Interviewer: The target is an antibiotic biosynthesis monooxygenase from Pseudoxanthomas, at a site spanning helices, strands and loops.

Its sequence: MRSVLAFNGHTVTSGPRTFGFGTKDFPPMYLPVAPLSTTYSYGLATFIKVHAGARDAFVEVLSEVASVACQSPGCLEYIISRVPNDPDGVFVTEFWRNFDDQRGALQLPAITALIERCAPLIDYYDQKPLEPVA

The starting antibody Fv, numbered sequentially along each chain: VH: DVKLVESGGGLVKLGGSLKLSCAASGFDDDNQLMSWVRQTPEKRLELVAVILDLLGLIYYPDTVKGRFTISRDNAQNTLYLQMSSLKSEDTALYYCARGGRYSIYAMGYWGQGTTLTVSS VL: DVVMTQTPLSLPVSLGDQASISCRSSQSLLDSYGPNNLHWYLQKPGQSPKLLIYKVSKRFSGVPDRFSGSGSGTDFTLKISRVEAEDLGVYFCSQAFGLSPTFGGGTKLEIK

Co-folded model of the target and the binder:
């Protein structure tokens, strides 16, 4: 947390992320946010049910996948979460510049070796492709 | 409601090529594991190819590796099998098959099949 | 490759009989993380295969409860408690560890 404070000759009243606040003649200063379609156009939300007892092993291997994948220029986010009330549930949220970058990352030799270790641990999954808008 | 429909089978000479298609419709889950399975004239079931889009994995048994290519067009919900260098032992009824939310490895959905005959 | 061996090759029955079909794998299907990936399919004459039982003992949607599966490791059994005419056809077992399923040679259930 830093204050951020002044920038580029403008006066900023702060707020976290955020904004100057409460003064009647302070305009909010937002940097323009690029439309998500120009920053990343492809998302994936995936629920994965693993076999009983396999979650820690699956998360360990998939975390290596995420680390390698997000060294590639098209990976914006790759977040792996345990589902708190489902001991075999894993949720993966990915955002990519485009579809082809995500598919290309899966074909990297380092990733191919890791994902072959993931496949036997999966019981079933449910995946939704996403089109980010904000 | 759910349906898999194979097409593209026919009569092909030794060494020839052919592309099979499988159109999927009515499924409410995306990117499930899909495979091509063939039934020989002796009625044996044999895996030909598997694609698991979730992980970008593709598998071929040695009998077809290097000659067959599985691919998928998710926008059209269509699975393909490009076959080349065809041999007499490739004569079979070719099924497309699909997993689901019960287990990705059990083939709960099958099409009606399309026949490939390889002649000399 | 994991070889799946089915016995018998042909099983003649009368309607109403109990039927039992055996499937043996050339190596154990147990893994450290869960159920054996052993599945049973029925192919009726002129039709494509249909999934009956998955993961040894789980009935697929719409499969009557007269079908049951059991076994572990290398030895697996499909039982039909009371055979009906719609049950006639060829039964295949399959293992599906990873991405390389293999199938048994089939057992034809037919009328005596």
């Amino acid at each position: 947390m830093r204050s951020v404070l002044a920038f580029n000759g403008h006066t900023v009243t702060s707020g976290p992320r955020t904004f100057g606040f409460g003064t009647k003649d302070f305009p909010p200063m937002y940097l323009p946010v690029a439309p998500l379609s120009t920053t990343y156009s492809y998302g994936l939300a995936t629920f994965i049910k693993v076999h009983a007892g396999a979650r820690d092993a699956f998360v360990e291997v998939l975390s290596e996948v995420a680390s390698v994948a997000c060294q590639s220029p098209g990976c914006l986010e790759y977040i792996i979460s345990r589902v708190p009330n489902d001991p075999d549930g894993v949720f993966v949220t990915e955002f990519w510049r485009n579809f082809d970058d995500q598919r290309g990352a899966l074909q990297l030799p380092a990733i191919t070796a890791l994902i072959e270790r993931c496949a036997p641990l999966i019981d079933y999954y449910d995946q939704k492709p996403l089109e980010p808008v904000a | 409601d759910v349906k898999l429909v194979e097409s593209g089978g026919g009569l092909v000479k030794l060494g020839g090529s052919l592309k099979l298609s499988c159109a999927a419709s009515g499924f409410d889950d995306d990117n499930q594991l899909m495979s091509w399975v063939r039934q020989t004239p002796e009625k044996r079931l044999e895996l030909v190819a598997v694609i698991l889009d979730l992980l970008g994995l593709i598998y071929y048994p040695d009998t077809v590796k290097g000659r067959f290519t599985i691919s998928r067009d998710n926008a059209q919900n269509t699975l393909y099998l490009q076959m080349s260098s065809l041999k007499s032992e490739d004569t079979a009824l070719y099924y497309c098959a699909r997993g689901g939310r019960y287990s990705i490895y059990a083939m709960g959905y099958w099409g009606q099949g399309t026949t490939l005959t390889v002649s000399s | 490759d994991v070889v799946m061996t089915q016995t018998p090759l042909s099983l003649p029955v009368s309607l109403g009989d109990q039927a039992s079909i055996s499937c043996r794998s050339s190596q154990s299907l147990l893994d450290s993380y869960g159920p054996n990936n052993l599945h049973w399919y029925l192919q009726k004459p002129g039709q494509s295969p249909k999934l009956l039982i998955y993961k040894v003992s789980k009935r697929f949607s719409g499969v009557p409860d007269r079908f049951s599966g059991s076994g572990s490791g290398t030895d697996f059994t499909l039982k039909i408690s009371r055979v009906e005419a719609e049950d006639l056809g060829v039964y295949f077992c399959s293992q599906a560890f990873g991405l390389s399923p293999t199938f048994g040679g089939g057992t034809k259930l037919e009328i005596k």

What does an outcome mean here?

Designer: Every structure and change in binding is computed, not measured.

Interviewer: What about VH G56->A, L57->P, Y102->F and Y105->L?

Designer: G56 and Y105 hydrogen-bond to target Q107 and A119, L57 rests against target I115 and E116, and Y102 is peripheral. Predicted binding is far weaker. Both bonds disappear and L105 disengages; proline may also strain its loop.

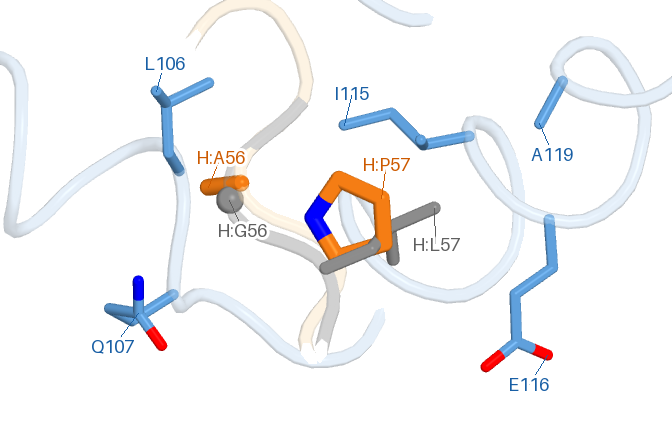
VH G56->A and L57->P near target Q107 and I115, with old side chains gray, new ones orange and target residues blue. The close-ups each come from a single predicted structure, whose polar contacts are dashed; the description keeps to bonds found in a majority of the models.

Interviewer: And VH D53->G, L55->F, G56->A and Y105->W?

Designer: D53, G56 and Y105 hydrogen-bond to target R103, Q107 and A119; L55 meets target I115, C118 and A119. The modelled interface improves, making this the working design. F55 reaches target L62 and I115, while W105 covers target P120 and bonds to I122's backbone. Larger aromatics plausibly outweigh the lost bonds.

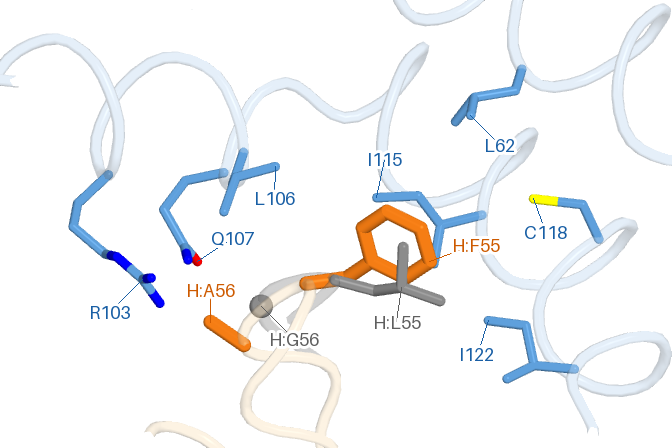
VH L55->F and G56->A near target L62, L106 and I115.

Interviewer: What follows from VH D30->N, G53->N and I58->A, with VL S100->P?

Designer: D30 skims target Y125, Q127 and P129, G53 skims target R103 and Y125, and the others lack steady contacts. Predicted binding is stronger, so all four stay. The new residues contribute little contact, but VH A56 and Y59 now engage target L106 and E116, suggesting better loop positioning.

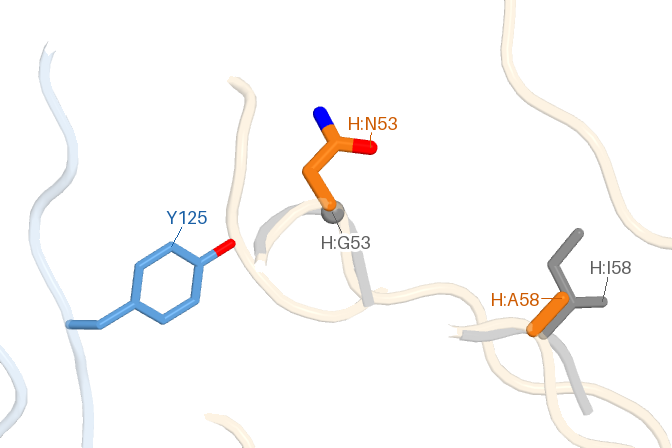
VH G53->N and I58->A with target Y125.

Interviewer: How about VH N53->D, G100->W, R101->W and I104->N?

Designer: N53 and G100 make only glancing contact, R101 salt-bridges target D126, and I104 lies along target I122 to Y125. This mutant is expected to reduce affinity greatly. It cannot be placed reliably; crowding or loss of the nonpolar isoleucine could be responsible.

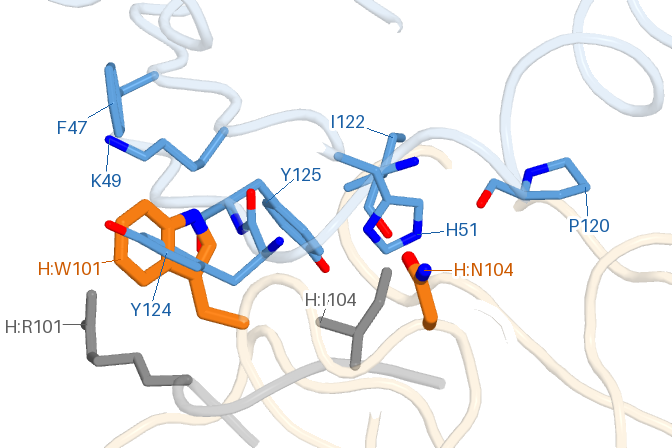
VH I104->N and R101->W, overlaid on the working design's pose, near target I122 and Y124.

Interviewer: And VH Y59->K with R101->F?

Designer: Y59 leans on target E116, and R101 pairs with target D126. Predicted binding is essentially unchanged, so the working design stays. K59 salt-bridges target E116 and F101 meets target Y124, perhaps offsetting the lost pair.

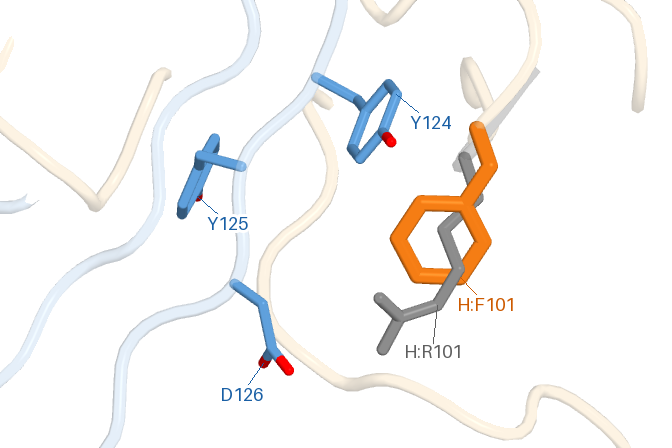
VH R101->F beside target Y124 and D126.

Interviewer: What of VH Y59->F with VL Y33->W, A96->M and L99->I?

Designer: Y59 contacts target E116, and Y33 target A54, A57 and L121. L99 spans target E116 and P120, and A96 grazes the latter. The modelled interface deteriorates. W33 adds target H51 and G53, but I99 loosens and VH A56 leaves target L106, losses that may matter more.

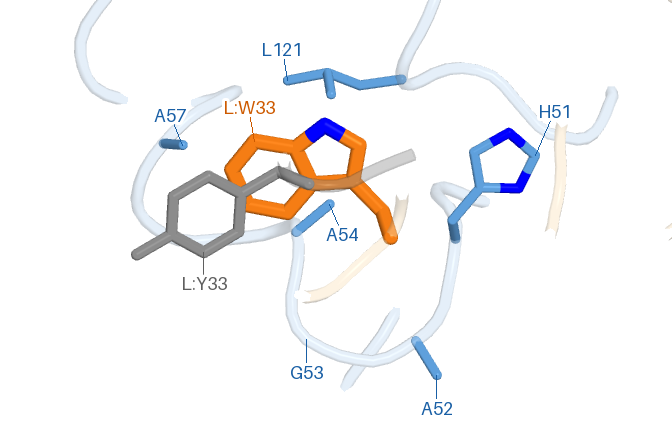
VL Y33->W among target H51, A54 and L121.

Interviewer: And VH L54->S, F55->M, L57->F and I104->V?

Designer: L54 touches target I48 and Y125, F55 target L62 and I115, L57 target I115, and I104 target I122 to Y125. The modelled interaction gets much weaker. F57 gains contacts, but S54, M55 and V104 lose target I48, L62 and I122 respectively, probably leaving nonpolar surface poorly covered.

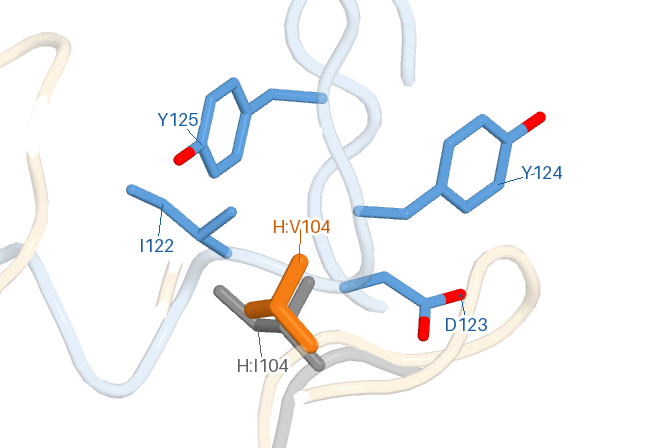
VH I104->V along target I122 to Y125.

Interviewer: What happens with VH L52->N and G100->K?

Designer: L52 sits against target Y125, and G100 brushes target Y124. Predicted binding is weaker. N52 hardly reaches Y125 and K100 finds no steady partner. A polar amide likely suits that ring less than leucine does.

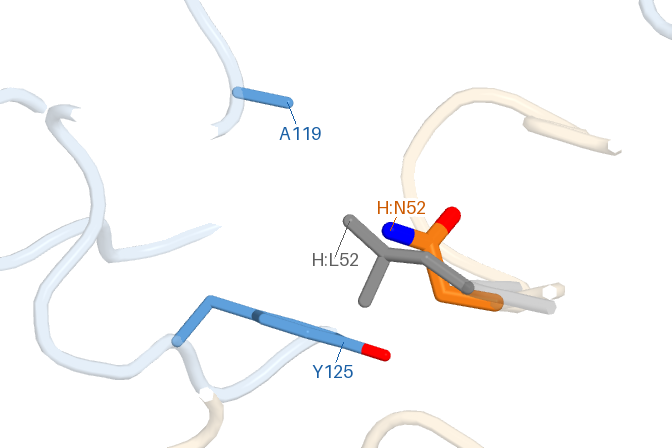
VH L52->N near target A119 and Y125.

Interviewer: And VH D29->I, N31->D and Q32->F, plus VL P101->I?

Designer: N31 and Q32 hydrogen-bond to target Y125; the others have no lasting contact. The modelled interface deteriorates sharply. No dependable pose emerges, so disrupted bonds or altered loop shape are only guesses.

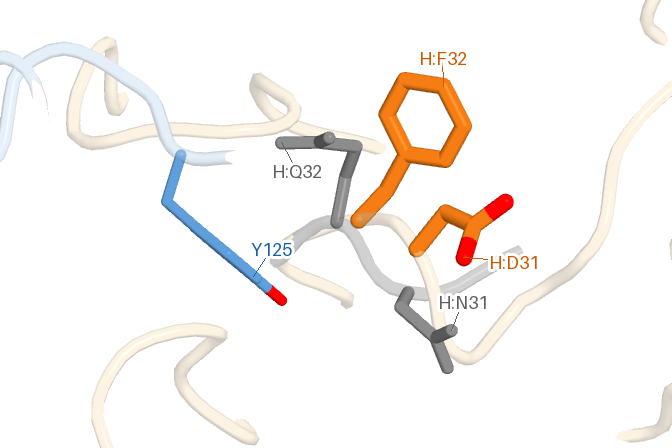
VH N31->D and Q32->F, overlaid on the working design's pose, beside target Y125.

Interviewer: How about VH R101->S and I104->R, with VL K55->L and F97->Y?

Designer: R101 and K55 salt-bridge target D126 and D123, I104 follows that strand, and F97 grazes target P120. Predicted binding is much weaker, with no trustworthy placement. Removing both bridges while putting charge into a nonpolar contact may be too costly.

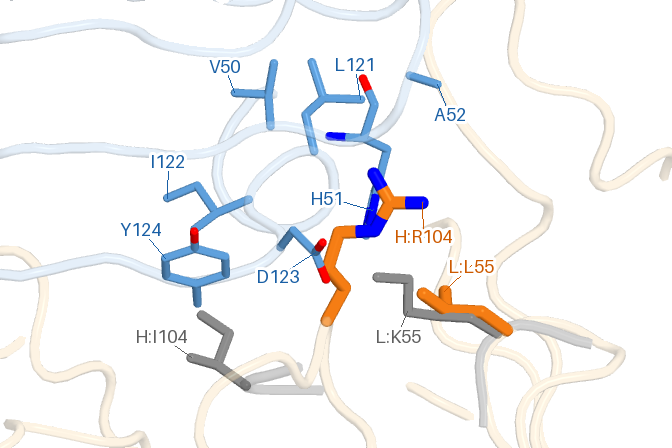
VH I104->R and VL K55->L, overlaid on the working design's pose, near target I122 and D123.

Interviewer: And VH Y102->E with VL F97->P?

Designer: The old rings lightly touch target D123 and P120 respectively. The modelled interaction gets weaker. P97 settles against target P120, yet VL Y33 loses target A57 and VL N37 its bond to target H51. Glutamate near the acidic D123 may also be repelled.

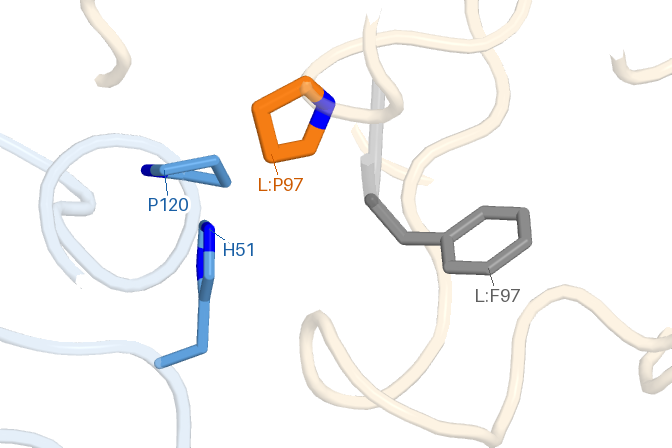
VL F97->P near target H51 and P120.

Interviewer: What about VH L52->G and R101->M?

Designer: L52 contacts target Y125, and R101 target D126. The pair is expected to reduce affinity substantially. G52 loses contact, M101 only brushes target Y124, and the antibody shifts, possibly for want of leucine's support.

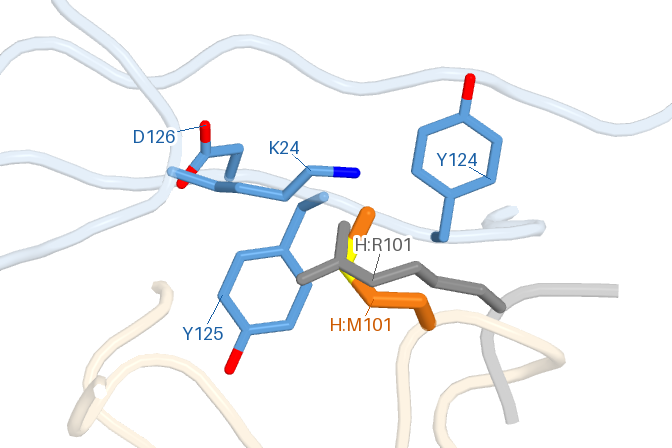
VH R101->M near target Y124, Y125 and D126.

Interviewer: And VH D29->I with R101->N?

Designer: D29 has no steady partner, while R101 bridges to target D126. The modelled interaction gets stronger, and this becomes the working design. I29 remains unengaged and N101 only grazes target Y124. However, VH Y102 now rests on Y124, VH S103 pairs backbones with target D123, and VH N53 bonds to target R103. A shorter residue at 101 may let the loop settle along the strand.

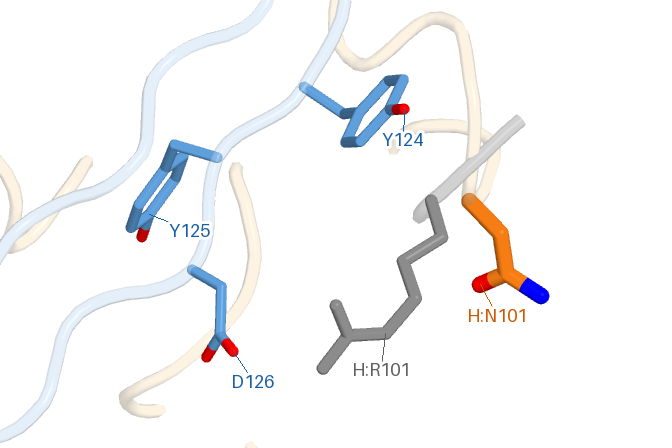
VH R101->N near target Y124, Y125 and D126.

Interviewer: What of VH F55->G and A56->G, with VL N37->Q and P100->S?

Designer: F55 covers target L62 and I115, A56 target R103 and L106, and N37 target H51; P100 has no steady contact. Predicted binding is far weaker. Q37 bonds to target D123, but the glycines surrender that packing and the antibody shifts, probably reflecting an emptier, more flexible loop.

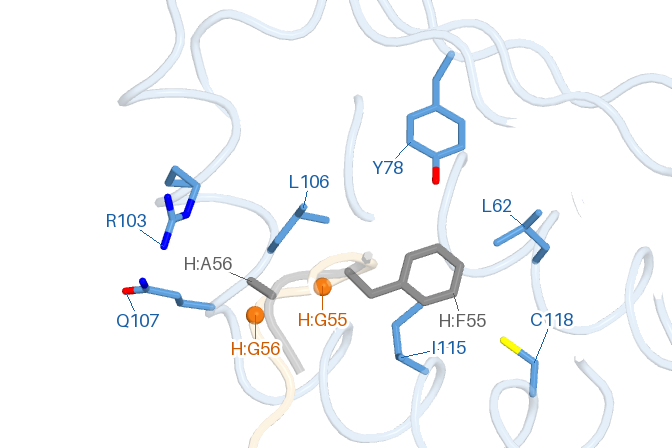
VH F55->G and A56->G near target L62, L106 and I115.

Interviewer: Which design comes out best overall?

Designer: The one carrying VH D29->I, D30->N, D53->N, L55->F, G56->A, I58->A, R101->N and Y105->W, with VL S100->P. Its predicted binding is far stronger than the start's, and its interface is confidently modelled.

Its sequence: VH: DVKLVESGGGLVKLGGSLKLSCAASGFDINNQLMSWVRQTPEKRLELVAVILNLFALAYYPDTVKGRFTISRDNAQNTLYLQMSSLKSEDTALYYCARGGNYSIWAMGYWGQGTTLTVSS VL: DVVMTQTPLSLPVSLGDQASISCRSSQSLLDSYGPNNLHWYLQKPGQSPKLLIYKVSKRFSGVPDRFSGSGSGTDFTLKISRVEAEDLGVYFCSQAFGLPPTFGGGTKLEIK

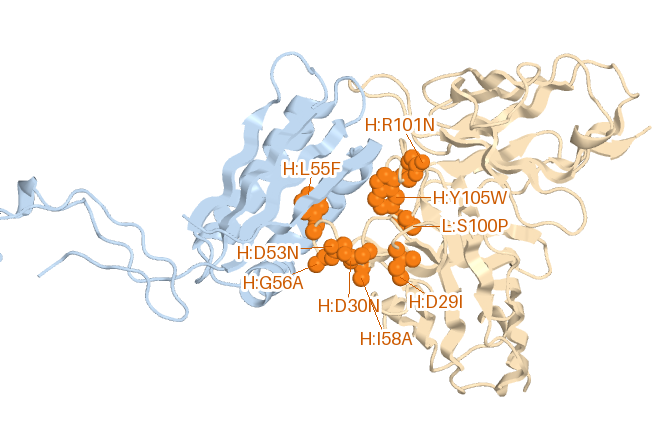
The final complex, with the target pale blue, the binder pale orange and changed side chains as orange spheres.

Interviewer: So what does this target want?

Designer: The edits come in groups, so individual credit is inferred. The predictions favor nonpolar coverage: VH L52 and L54 on target Y125, aromatic VH F55 on target L62 and I115, small VH A56 on target L106, and VH W105 on target P120. They favor VH I104 along the strand, pairing backbones with target D123 alongside VH S103. Around these, positive VL K55 meets D123, VL Y33 covers target A54 and L121, and VL L99 spans target E116 and P120.

The salt bridge to target D126 appears dispensable. The predictions disfavor mutants that shrink the nonpolar anchors or make them polar, especially at VH 52, 54, 55 and 104, even when new contacts form elsewhere.